# Redesigning a Helical Minibinder Against Emfourin

The target is emfourin, a protealysin inhibitor from Aureibaculum.

Target sequence: MFYNIHISGGFANIQREYEGKLDIDIQQKENLKKVLNNPNLVNENKNLTDAFVYDVKLNIDGKIYGATFNESTIPQEIVNLVDEIEKSTT

Starting binder sequence: DSESEEEEQEEKKRINQLKRYLEAYEVLENDPSLSKEERKRLIKRAKDRLRVILEKLKDISKKTLIELLKSRRSFSSDILEILKELYKEVKKQ

Computed backbone of the complex, before any changes:
């Protein structure tokens, strides 16, 4: 799986970008496809200047999946993916 | 056990948020383009967000929290001291 994840916002308009390849199992692929194909409606606008925004793009089996989340709407599957990516880059 | 897994994932989400606001704090401290007044205001905002997140993590020990943050990203000792002070502050309530 190929990923491009952009994390932006917060108090200093922080920009973090992760790009690379990660091998994931079939269950994780299906879970990621589900959360990216059905992004929850973002009804909460807490504070855009203070809130972190996650722009996620995944290439899974040759197909592109993408969605944008804020820190309140980010699915647990995406949090776990970012955590795994950040652990592997340290 | 799916219930235990869900609790662990929610904790990871809160720790991820904490990490992001600690990064913001660090950037604000070191940003030469900010006026002193502007930096002070934004740091207060960052501390307020950190306090809210720490309140949601009431059952986690300080030791465990620091270990989890260190496993994800290297923070300066000064930044970790800020977090430790906020943790102490929140736990006194």
């Amino acid at each position: 799986m190929f990923y491009n994840i952009h994390i932006s916002g917060g108090f200093a308009n922080i920009q973090r970008e992760y790009e690379g390849k990660l091998d994931i199992d079939i269950q994780q692929k299906e879970n990621l496809k589900k959360v990216l194909n059905n992004p929850n409606l973002v009804n909460e606008n807490k504070n855009l200047t203070d809130a972190f925004v996650y722009d996620v793009k995944l290439n899974i089996d040759g197909k592109i999946y993408g969605a944008t989340f804020n820190e309140s709407t980010i699915p647990q599957e995406i949090v776990n993916l970012v955590d795994e990516i950040e652990k592997s880059t340290t | 056990d799916s219930e235990s897994e869900e609790e662990e994932q929610e904790e990871k989400k809160r720790i991820n948020q904490l990490k992001r606001y600690l990064e913001a704090y660090e950037v604000l401290e070191n940003d030469p383009s900010l006026s002193k007044e502007e930096r002070k205001r934004l740091i207060k905002r960052a501390k307020d967000r950190l306090r809210v997140i720490l309140e949601k993590l009431k059952d986690i020990s300080k030791k465990t929290l620091i270990e989890l943050l260190k496993s994800r990203r290297s923070f300066s000792s000064d930044i970790l001291e800020i977090l430790k002070e906020l943790y102490k502050e929140v736990k006194k309530q």

No laboratory test stands behind this account: the structures and the effects on binding are all model predictions.

## S71K

The first mutant replaced S71, near the end of the binder's third helix, with lysine. The edit was computed to be favorable, and S71K became part of the reference.

The local contacts say little about why. S71 had only grazed the target's K87, and the new lysine did no more than that, although both side chains carry positive charge. The one recorded gain lay elsewhere, where the binder's Q17, on the first helix, formed a hydrogen bond to the target's E71. That may have contributed, but the contacts do not settle it.

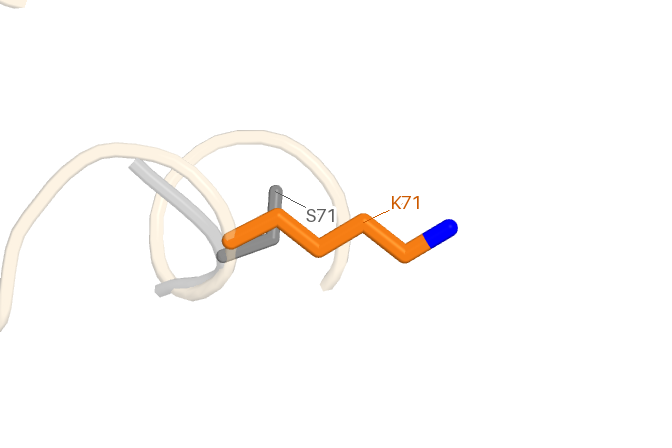
Close-up of S71K, with the old side chain in gray (old binder laid onto the new pose) and the new one in orange; no target residue, which would be blue, is close enough to be drawn. These views use one predicted model apiece and draw its polar contacts as dashes; the text goes by what most predictions agree on, which may be fewer bonds.

## L28W and A46P

This mutant carried two edits, L28W on the first helix and A46P on the second. It scored below the reference, which stayed as it was.

In the reference, L28 rested against the target's A12 and A46 against its F11. With the edits in place, the model no longer placed the binder with confidence, so new contacts at either position cannot be read reliably. Tryptophan is much larger than leucine, and proline tends to disrupt a helix, so either edit could plausibly have done the damage. The pair was tried together, and the blame cannot be divided.

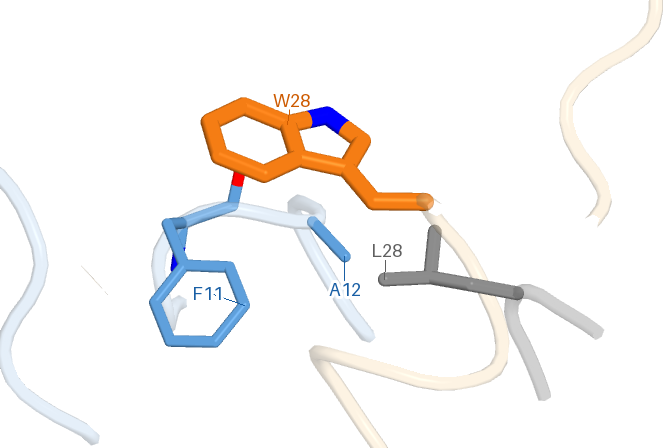
Close-up of L28W, with the target's F11 and A12.

## N16S and R45K

N16S shortened a polar side chain on the first helix, while R45K exchanged one positive residue for another on the second. The calculation was neutral, placing the mutant about level with the reference, and neither edit was carried forward.

N16 had hydrogen-bonded to the target's Y54 and rested against V79; S16 hydrogen-bonded to the target's D83 instead. K45 kept both of R45's contacts, the packing against F11 and the salt bridge with D50. Three contacts from other binder residues disappeared: K12 against Q76, Q17 to E71, and Y21 to the backbone of D50. A level result probably reflects how conservative both edits were, one polar for polar and the other positive for positive.

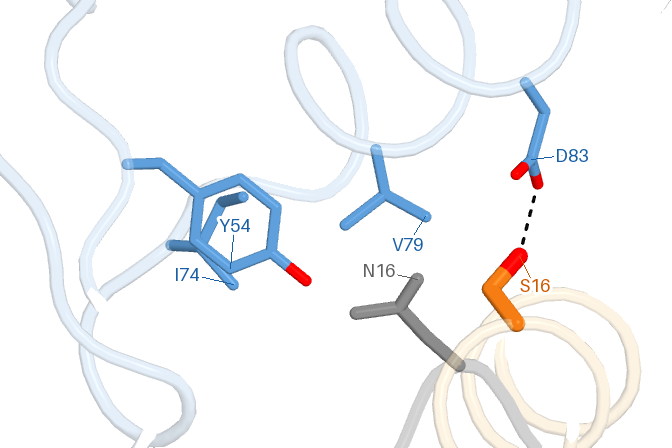
Close-up of N16S, with the target's Y54, I74, V79 and D83.

## R20N, Y21H and A46T

Three edits were combined here: R20N and Y21H, neighbors on the first helix, and A46T on the second. The predicted effect was negative, and the reference was kept.

R20 had packed against the target's F52, hydrogen-bonded to Y54 and formed a salt bridge with E86. N20 kept the first two contacts but lost the third. H21 still touched F52 and hydrogen-bonded to E71, but gave up Y21's contact with F11 and its hydrogen bond to the backbone of D50. T46 only brushed F11, and R45's salt bridge with D50 was also gone. Asparagine has no charge to offer E86, which is a likely part of the loss, though this mutant alone cannot separate the three edits.

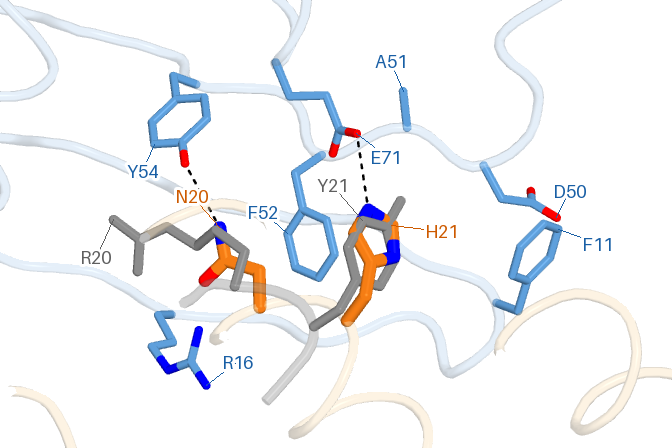
Close-up of Y21H and R20N, with the target's F11, R16, D50, A51, F52, Y54 and E71.

## Y21H, R45K and R72Y

Y21H returned, now with R45K on the second helix and R72Y on the third. This mutant was favored by the calculation, and all three edits entered the reference.

The contact record would not have suggested it. H21 kept its place against the target's F52 and E71 and its hydrogen bond to E71, but lost Y21's contacts with F11 and the backbone of D50. K45 still packed against F11, without R45's salt bridge to D50. Y72 rested against D83, where R72 had also made a salt bridge. Every edited position lost something, yet the whole was predicted to improve. The listed contacts do not explain this, and no single edit can be credited.

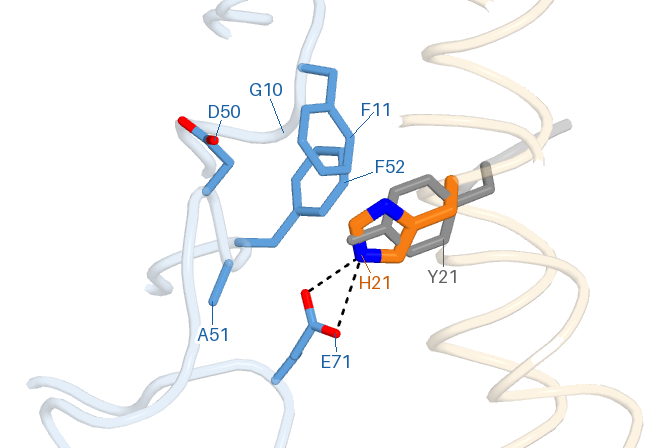
Close-up of Y21H, with the target's G10, F11, D50, A51, F52 and E71.

## K13R

K13, on the first helix, was changed to arginine, which is also positively charged but larger. The edit was predicted to be harmless, neither clearly better nor clearly worse, and the reference kept its lysine.

K13 had packed against the target's S72 and hydrogen-bonded to that residue's backbone. R13 still packed against S72, reached I74 as well, and moved its hydrogen bond to the backbone of I74. One backbone hydrogen bond replaced another and the charge was unchanged, which fits a neutral result.

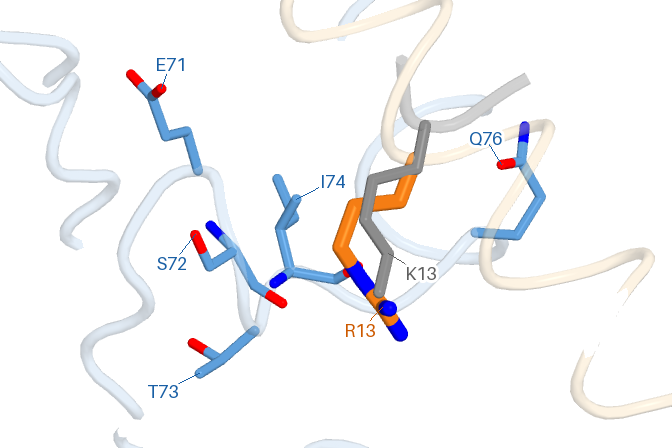
Close-up of K13R, with the target's E71, S72, T73, I74 and Q76.

## K13R, A24S and A46T

The same K13R edit was now joined by A24S, also on the first helix, and A46T on the second. Together they scored above the reference, and all three were carried forward.

R13 made the same contacts as when it was tried alone. S24, like A24, lightly touched the target's F11, A12, I14 and F52, and now G10 too. T46 grazed F11 much as A46 had, while the binder's R49 lost its packing against F11. Since K13R by itself had been neutral, the predicted gain seems to depend on A24S, A46T or the combination. The contacts do not show which.

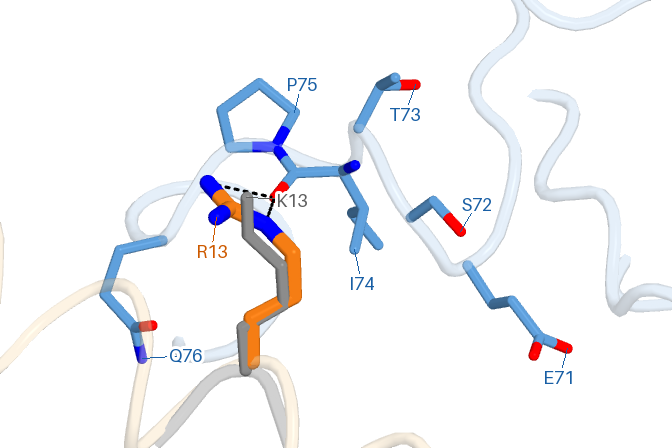
Close-up of K13R, with the target's E71, S72, T73, I74, P75 and Q76.

## R20N and L28I

R20N came back alongside L28I, a swap between two nonpolar side chains of equal size on the same helix. The mutant was disfavored by the calculation, and neither edit was kept.

I28 held the same packing against the target's F11 and A12 as L28. The visible change was at position 20, where N20 kept F52 and Y54 but again lost the salt bridge with E86. Nearby, K19 lost its salt bridge with D83 and H21 its packing against E71, while Q17's hydrogen bond moved from E71's side chain to its backbone. The missing charge at position 20 is the more visible suspect, but L28I was not tested separately.

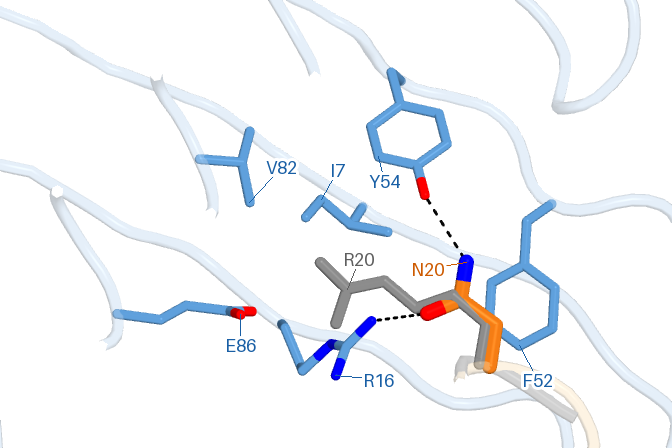
Close-up of R20N, with the target's I7, R16, F52, Y54, V82 and E86.

## R20N

Here R20N was the only edit. It was computed to be unfavorable, so R20 stayed.

N20 once more packed against the target's F52 and hydrogen-bonded to Y54, and once more had no salt bridge with E86. The K19 salt bridge with D83, the H21 packing against E71 and the Q17 hydrogen bond to E71 also disappeared. With no other edit present, the predicted loss belongs to this substitution. The likeliest reason is charge: arginine can pair with the acidic E86, and neutral asparagine cannot.

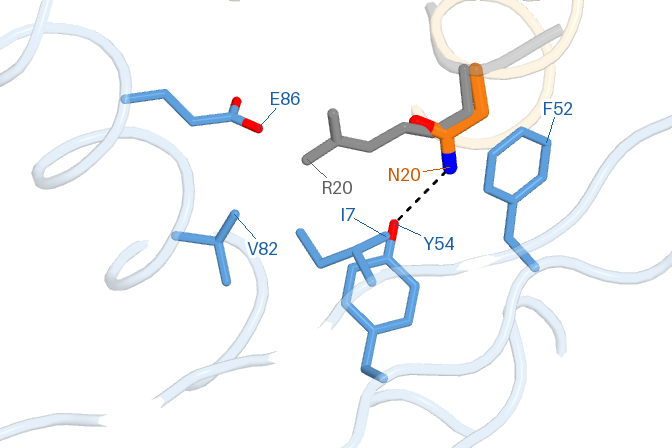
Close-up of R20N, with the target's I7, F52, Y54, V82 and E86.

## E10R and R20N

This mutant paired R20N with E10R, a reversal of charge near the start of the first helix. It scored below the reference, which did not change.

Neither E10 nor R10 held a steady contact with the target. N20 packed against F52 and hydrogen-bonded to both Y54 and R16, one partner more than before, but still had no salt bridge with E86. Binder residues K12 and R13 also lost their packing against Q76 and S72. The added hydrogen bond evidently did not make up for what was lost, in keeping with R20N alone, though any contribution from E10R remains unknown.

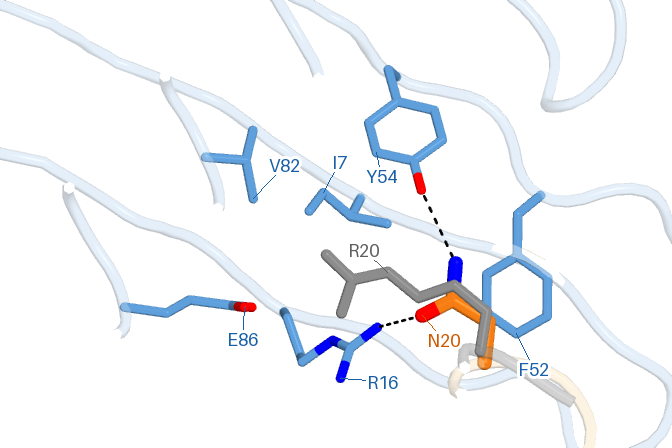
Close-up of R20N, with the target's I7, R16, F52, Y54, V82 and E86.

## Q17F and L28I

Q17F put an aromatic ring in place of a polar side chain on the first helix, and L28I was tried again with it. The predicted effect was negative, and both edits were dropped.

Q17 had packed against the target's E71 and hydrogen-bonded to it. F17 packed against E71 and also I74, but the hydrogen bond was gone, as was R13's packing against S72. I28 again matched L28's contacts with F11 and A12. Phenylalanine's side chain cannot form a conventional hydrogen bond with a charged residue such as E71, a plausible reason for the loss, although the two edits were not separated here.

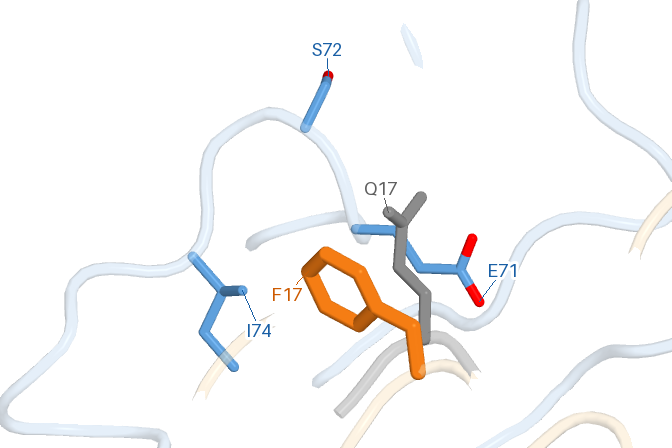
Close-up of Q17F, with the target's E71, S72 and I74.

## K12R, Q17F and S74D

Q17F appeared again, with K12R on the same helix and S74D in a loop after the third helix. The combination was predicted to be harmful, and the reference stood.

F17 repeated its exchange, touching the target's E71 and I74 without the hydrogen bond. R12 only skimmed N80, whereas K12 had packed against Q76. Position 74 had no steady contact before or after. R13 gained a hydrogen bond to the backbone of E71 but lost its packing against S72, and R20 lost its hydrogen bond to Y54. The lost polar contact at position 17 may again have mattered, but three edits share the result.

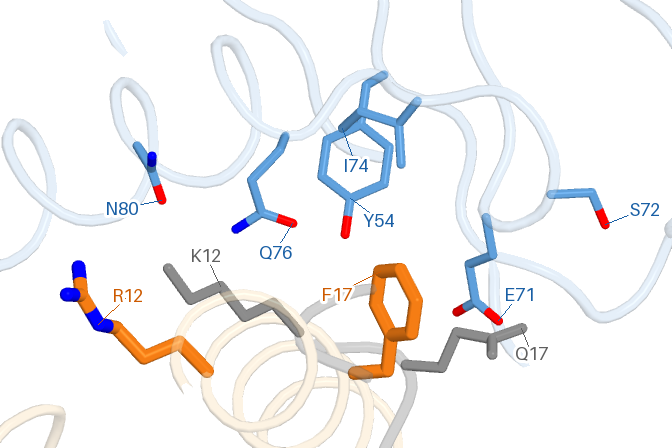
Close-up of Q17F and K12R, with the target's Y54, E71, S72, I74, Q76 and N80.

## N16V

N16, on the first helix, became valine, a nonpolar side chain. The edit scored above the reference and was carried forward.

N16 had hydrogen-bonded to the target's Y54 and packed against V79. V16 touched both only lightly. R20 gained packing against I7, though it also came near the like-charged R16, and K19 lost its salt bridge with D83. A nonpolar side chain may suit a spot beside V79 better than a polar one, but the weaker contacts make that a tentative reading.

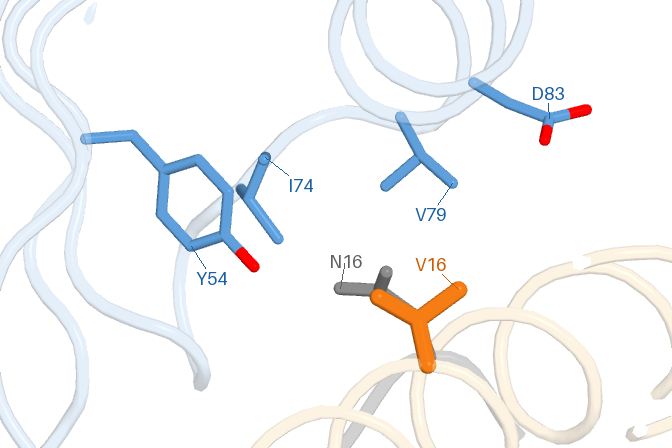
Close-up of N16V, with the target's Y54, I74, V79 and D83.

## Q17F

Q17F was now tested alone. It was disfavored by the calculation, and Q17 was retained.

F17 packed against the target's E71 and I74, but the hydrogen bond to E71 was missing. Elsewhere the changes were mixed: R13 reached V79, V16 packed against D83 and Y72 hydrogen-bonded to D83, while K12 lost Q76 and R13 lost S72. More nonpolar surface did not help here, probably because E71 is charged and better served by a polar partner.

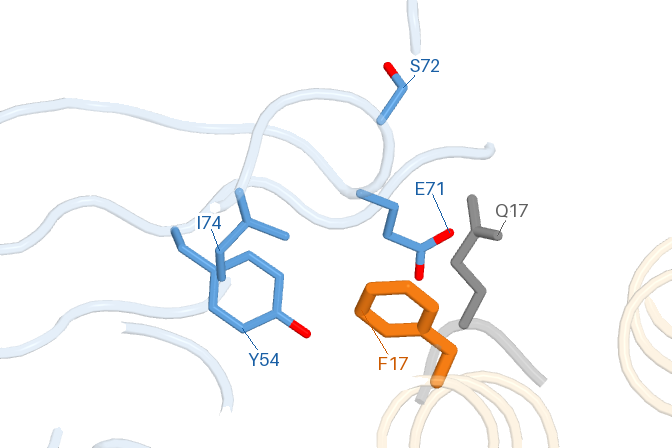
Close-up of Q17F, with the target's Y54, E71, S72 and I74.

## L42I

L42, on the second helix, was replaced by isoleucine, its equal in size but different in shape. The edit was computed to be unfavorable, and the leucine remained.

L42 had only brushed the target's F11, whereas I42 packed against it more fully. The closer contact did not bring a better prediction, and nothing in the contacts explains why.

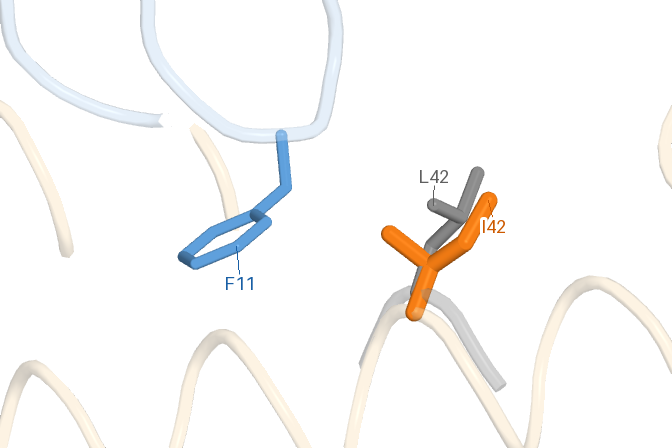
Close-up of L42I, with the target's F11.

## Y72K

Y72, on the third helix, was changed to lysine, restoring a positive charge to a position that began as arginine. The mutant scored below the reference, and Y72 stayed.

Y72 had packed against the target's D83; K72 formed a salt bridge with it. Q17's hydrogen bond to E71 was lost at the same time. The new charge pairing did not compensate for losing the tyrosine, whose broad aromatic ring may be worth more here than a charge.

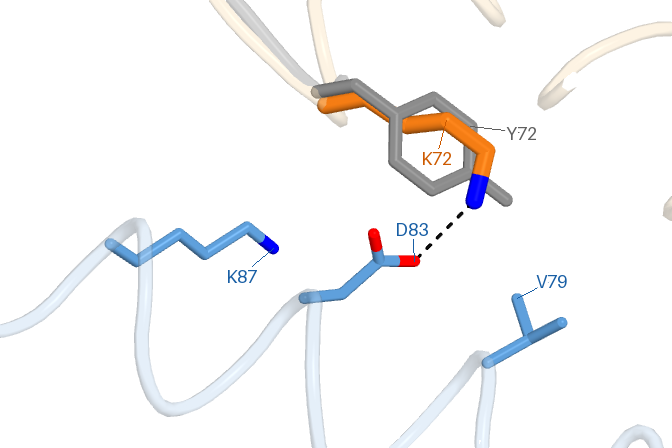
Close-up of Y72K, with the target's V79, D83 and K87.

## K19D

K19D reversed the charge of a first-helix residue. The edit was predicted to be harmful and was not carried forward.

K19 had formed a salt bridge with the target's E86, while D19 had no steady contact with the target. K12 moved to V79 and N80, giving up Q76, and E23 gained packing against I14, but R13 lost its packing against S72. Aspartate and E86 are both negative, so a favorable pairing was removed and could not be rebuilt.

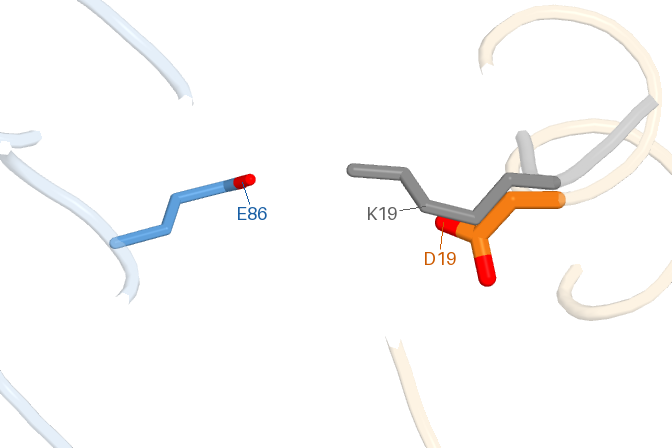
Close-up of K19D, with the target's E86.

## R49K and L65I

The two edits here were R49K, on the second helix, and L65I, on the third. The predicted effect was positive, and both joined the reference.

K49 kept R49's salt bridge with the target's E71, as expected when one positive residue replaces another. Position 65 had no steady contact with the target in either form. The contacts therefore do not account for the gain, and the two edits cannot be told apart.

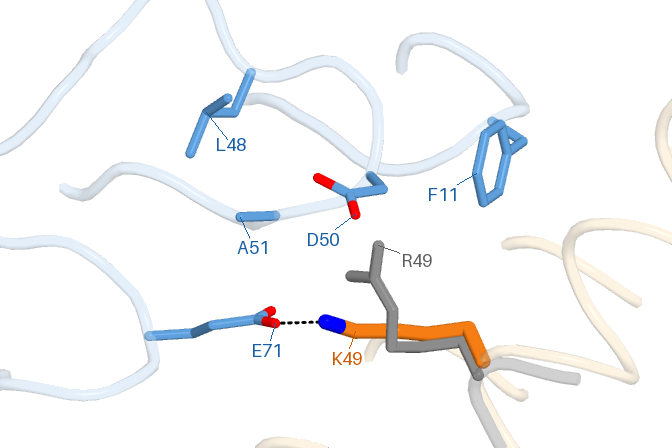
Close-up of R49K, with the target's F11, L48, D50, A51 and E71.

## The best design

This last mutant was the overall best. It differs from the starting binder by K13R, N16V, Y21H, A24S, R45K, A46T, R49K, L65I, S71K and R72Y. It is predicted to be far better than the start, with a confidently modelled interface.

Final binder sequence: DSESEEEEQEEKRRIVQLKRHLESYEVLENDPSLSKEERKRLIKKTKDKLRVILEKLKDISKKTIIELLKKYRSFSSDILEILKELYKEVKKQ

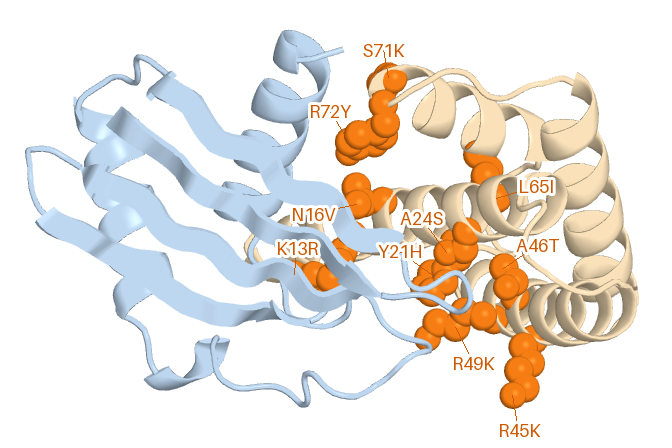
The whole final complex, with the target in pale blue, the binder in pale orange, and the side chains that differ from the start as orange spheres.

## What this target wants from a binder

The predictions favor a first helix that carries most of the interface and meets the target's acidic residues with positive or polar side chains. The clearest case is position 20, where arginine pairs with E86 and also contacts I7, F52 and Y54; asparagine was unfavorable every time, including alone. Position 19 likewise favors lysine, facing E86, over aspartate. Position 17 favors glutamine, which hydrogen-bonds to E71, over phenylalanine.

Nonpolar side chains have their place too. Valine was favored at position 16, near V79, and V27 and L28 cover F11, A12 and I14. Changes to L28 appeared only in losing mutants, but always with other edits, so the case for leucine there is suggestive. On the second helix, L42 was preferred to isoleucine for reasons the contacts do not show. On the third, tyrosine at position 72 was preferred to lysine beside D83.

Other lessons are looser. Arginine at position 13 was neutral alone and part of a gain in company. Histidine at 21 and threonine at 46 each appeared in both a losing and a winning mutant, so their value seems to depend on what surrounds them. Lysine was tolerated at 45 and 49, where positive charge was retained.

What the predictions advise against is removing or reversing the charge that faces E86, giving up the polar contact with E71 for an aromatic ring, and assuming that more contacts mean a better design. Several favored edits lost contacts, and some disfavored ones gained them.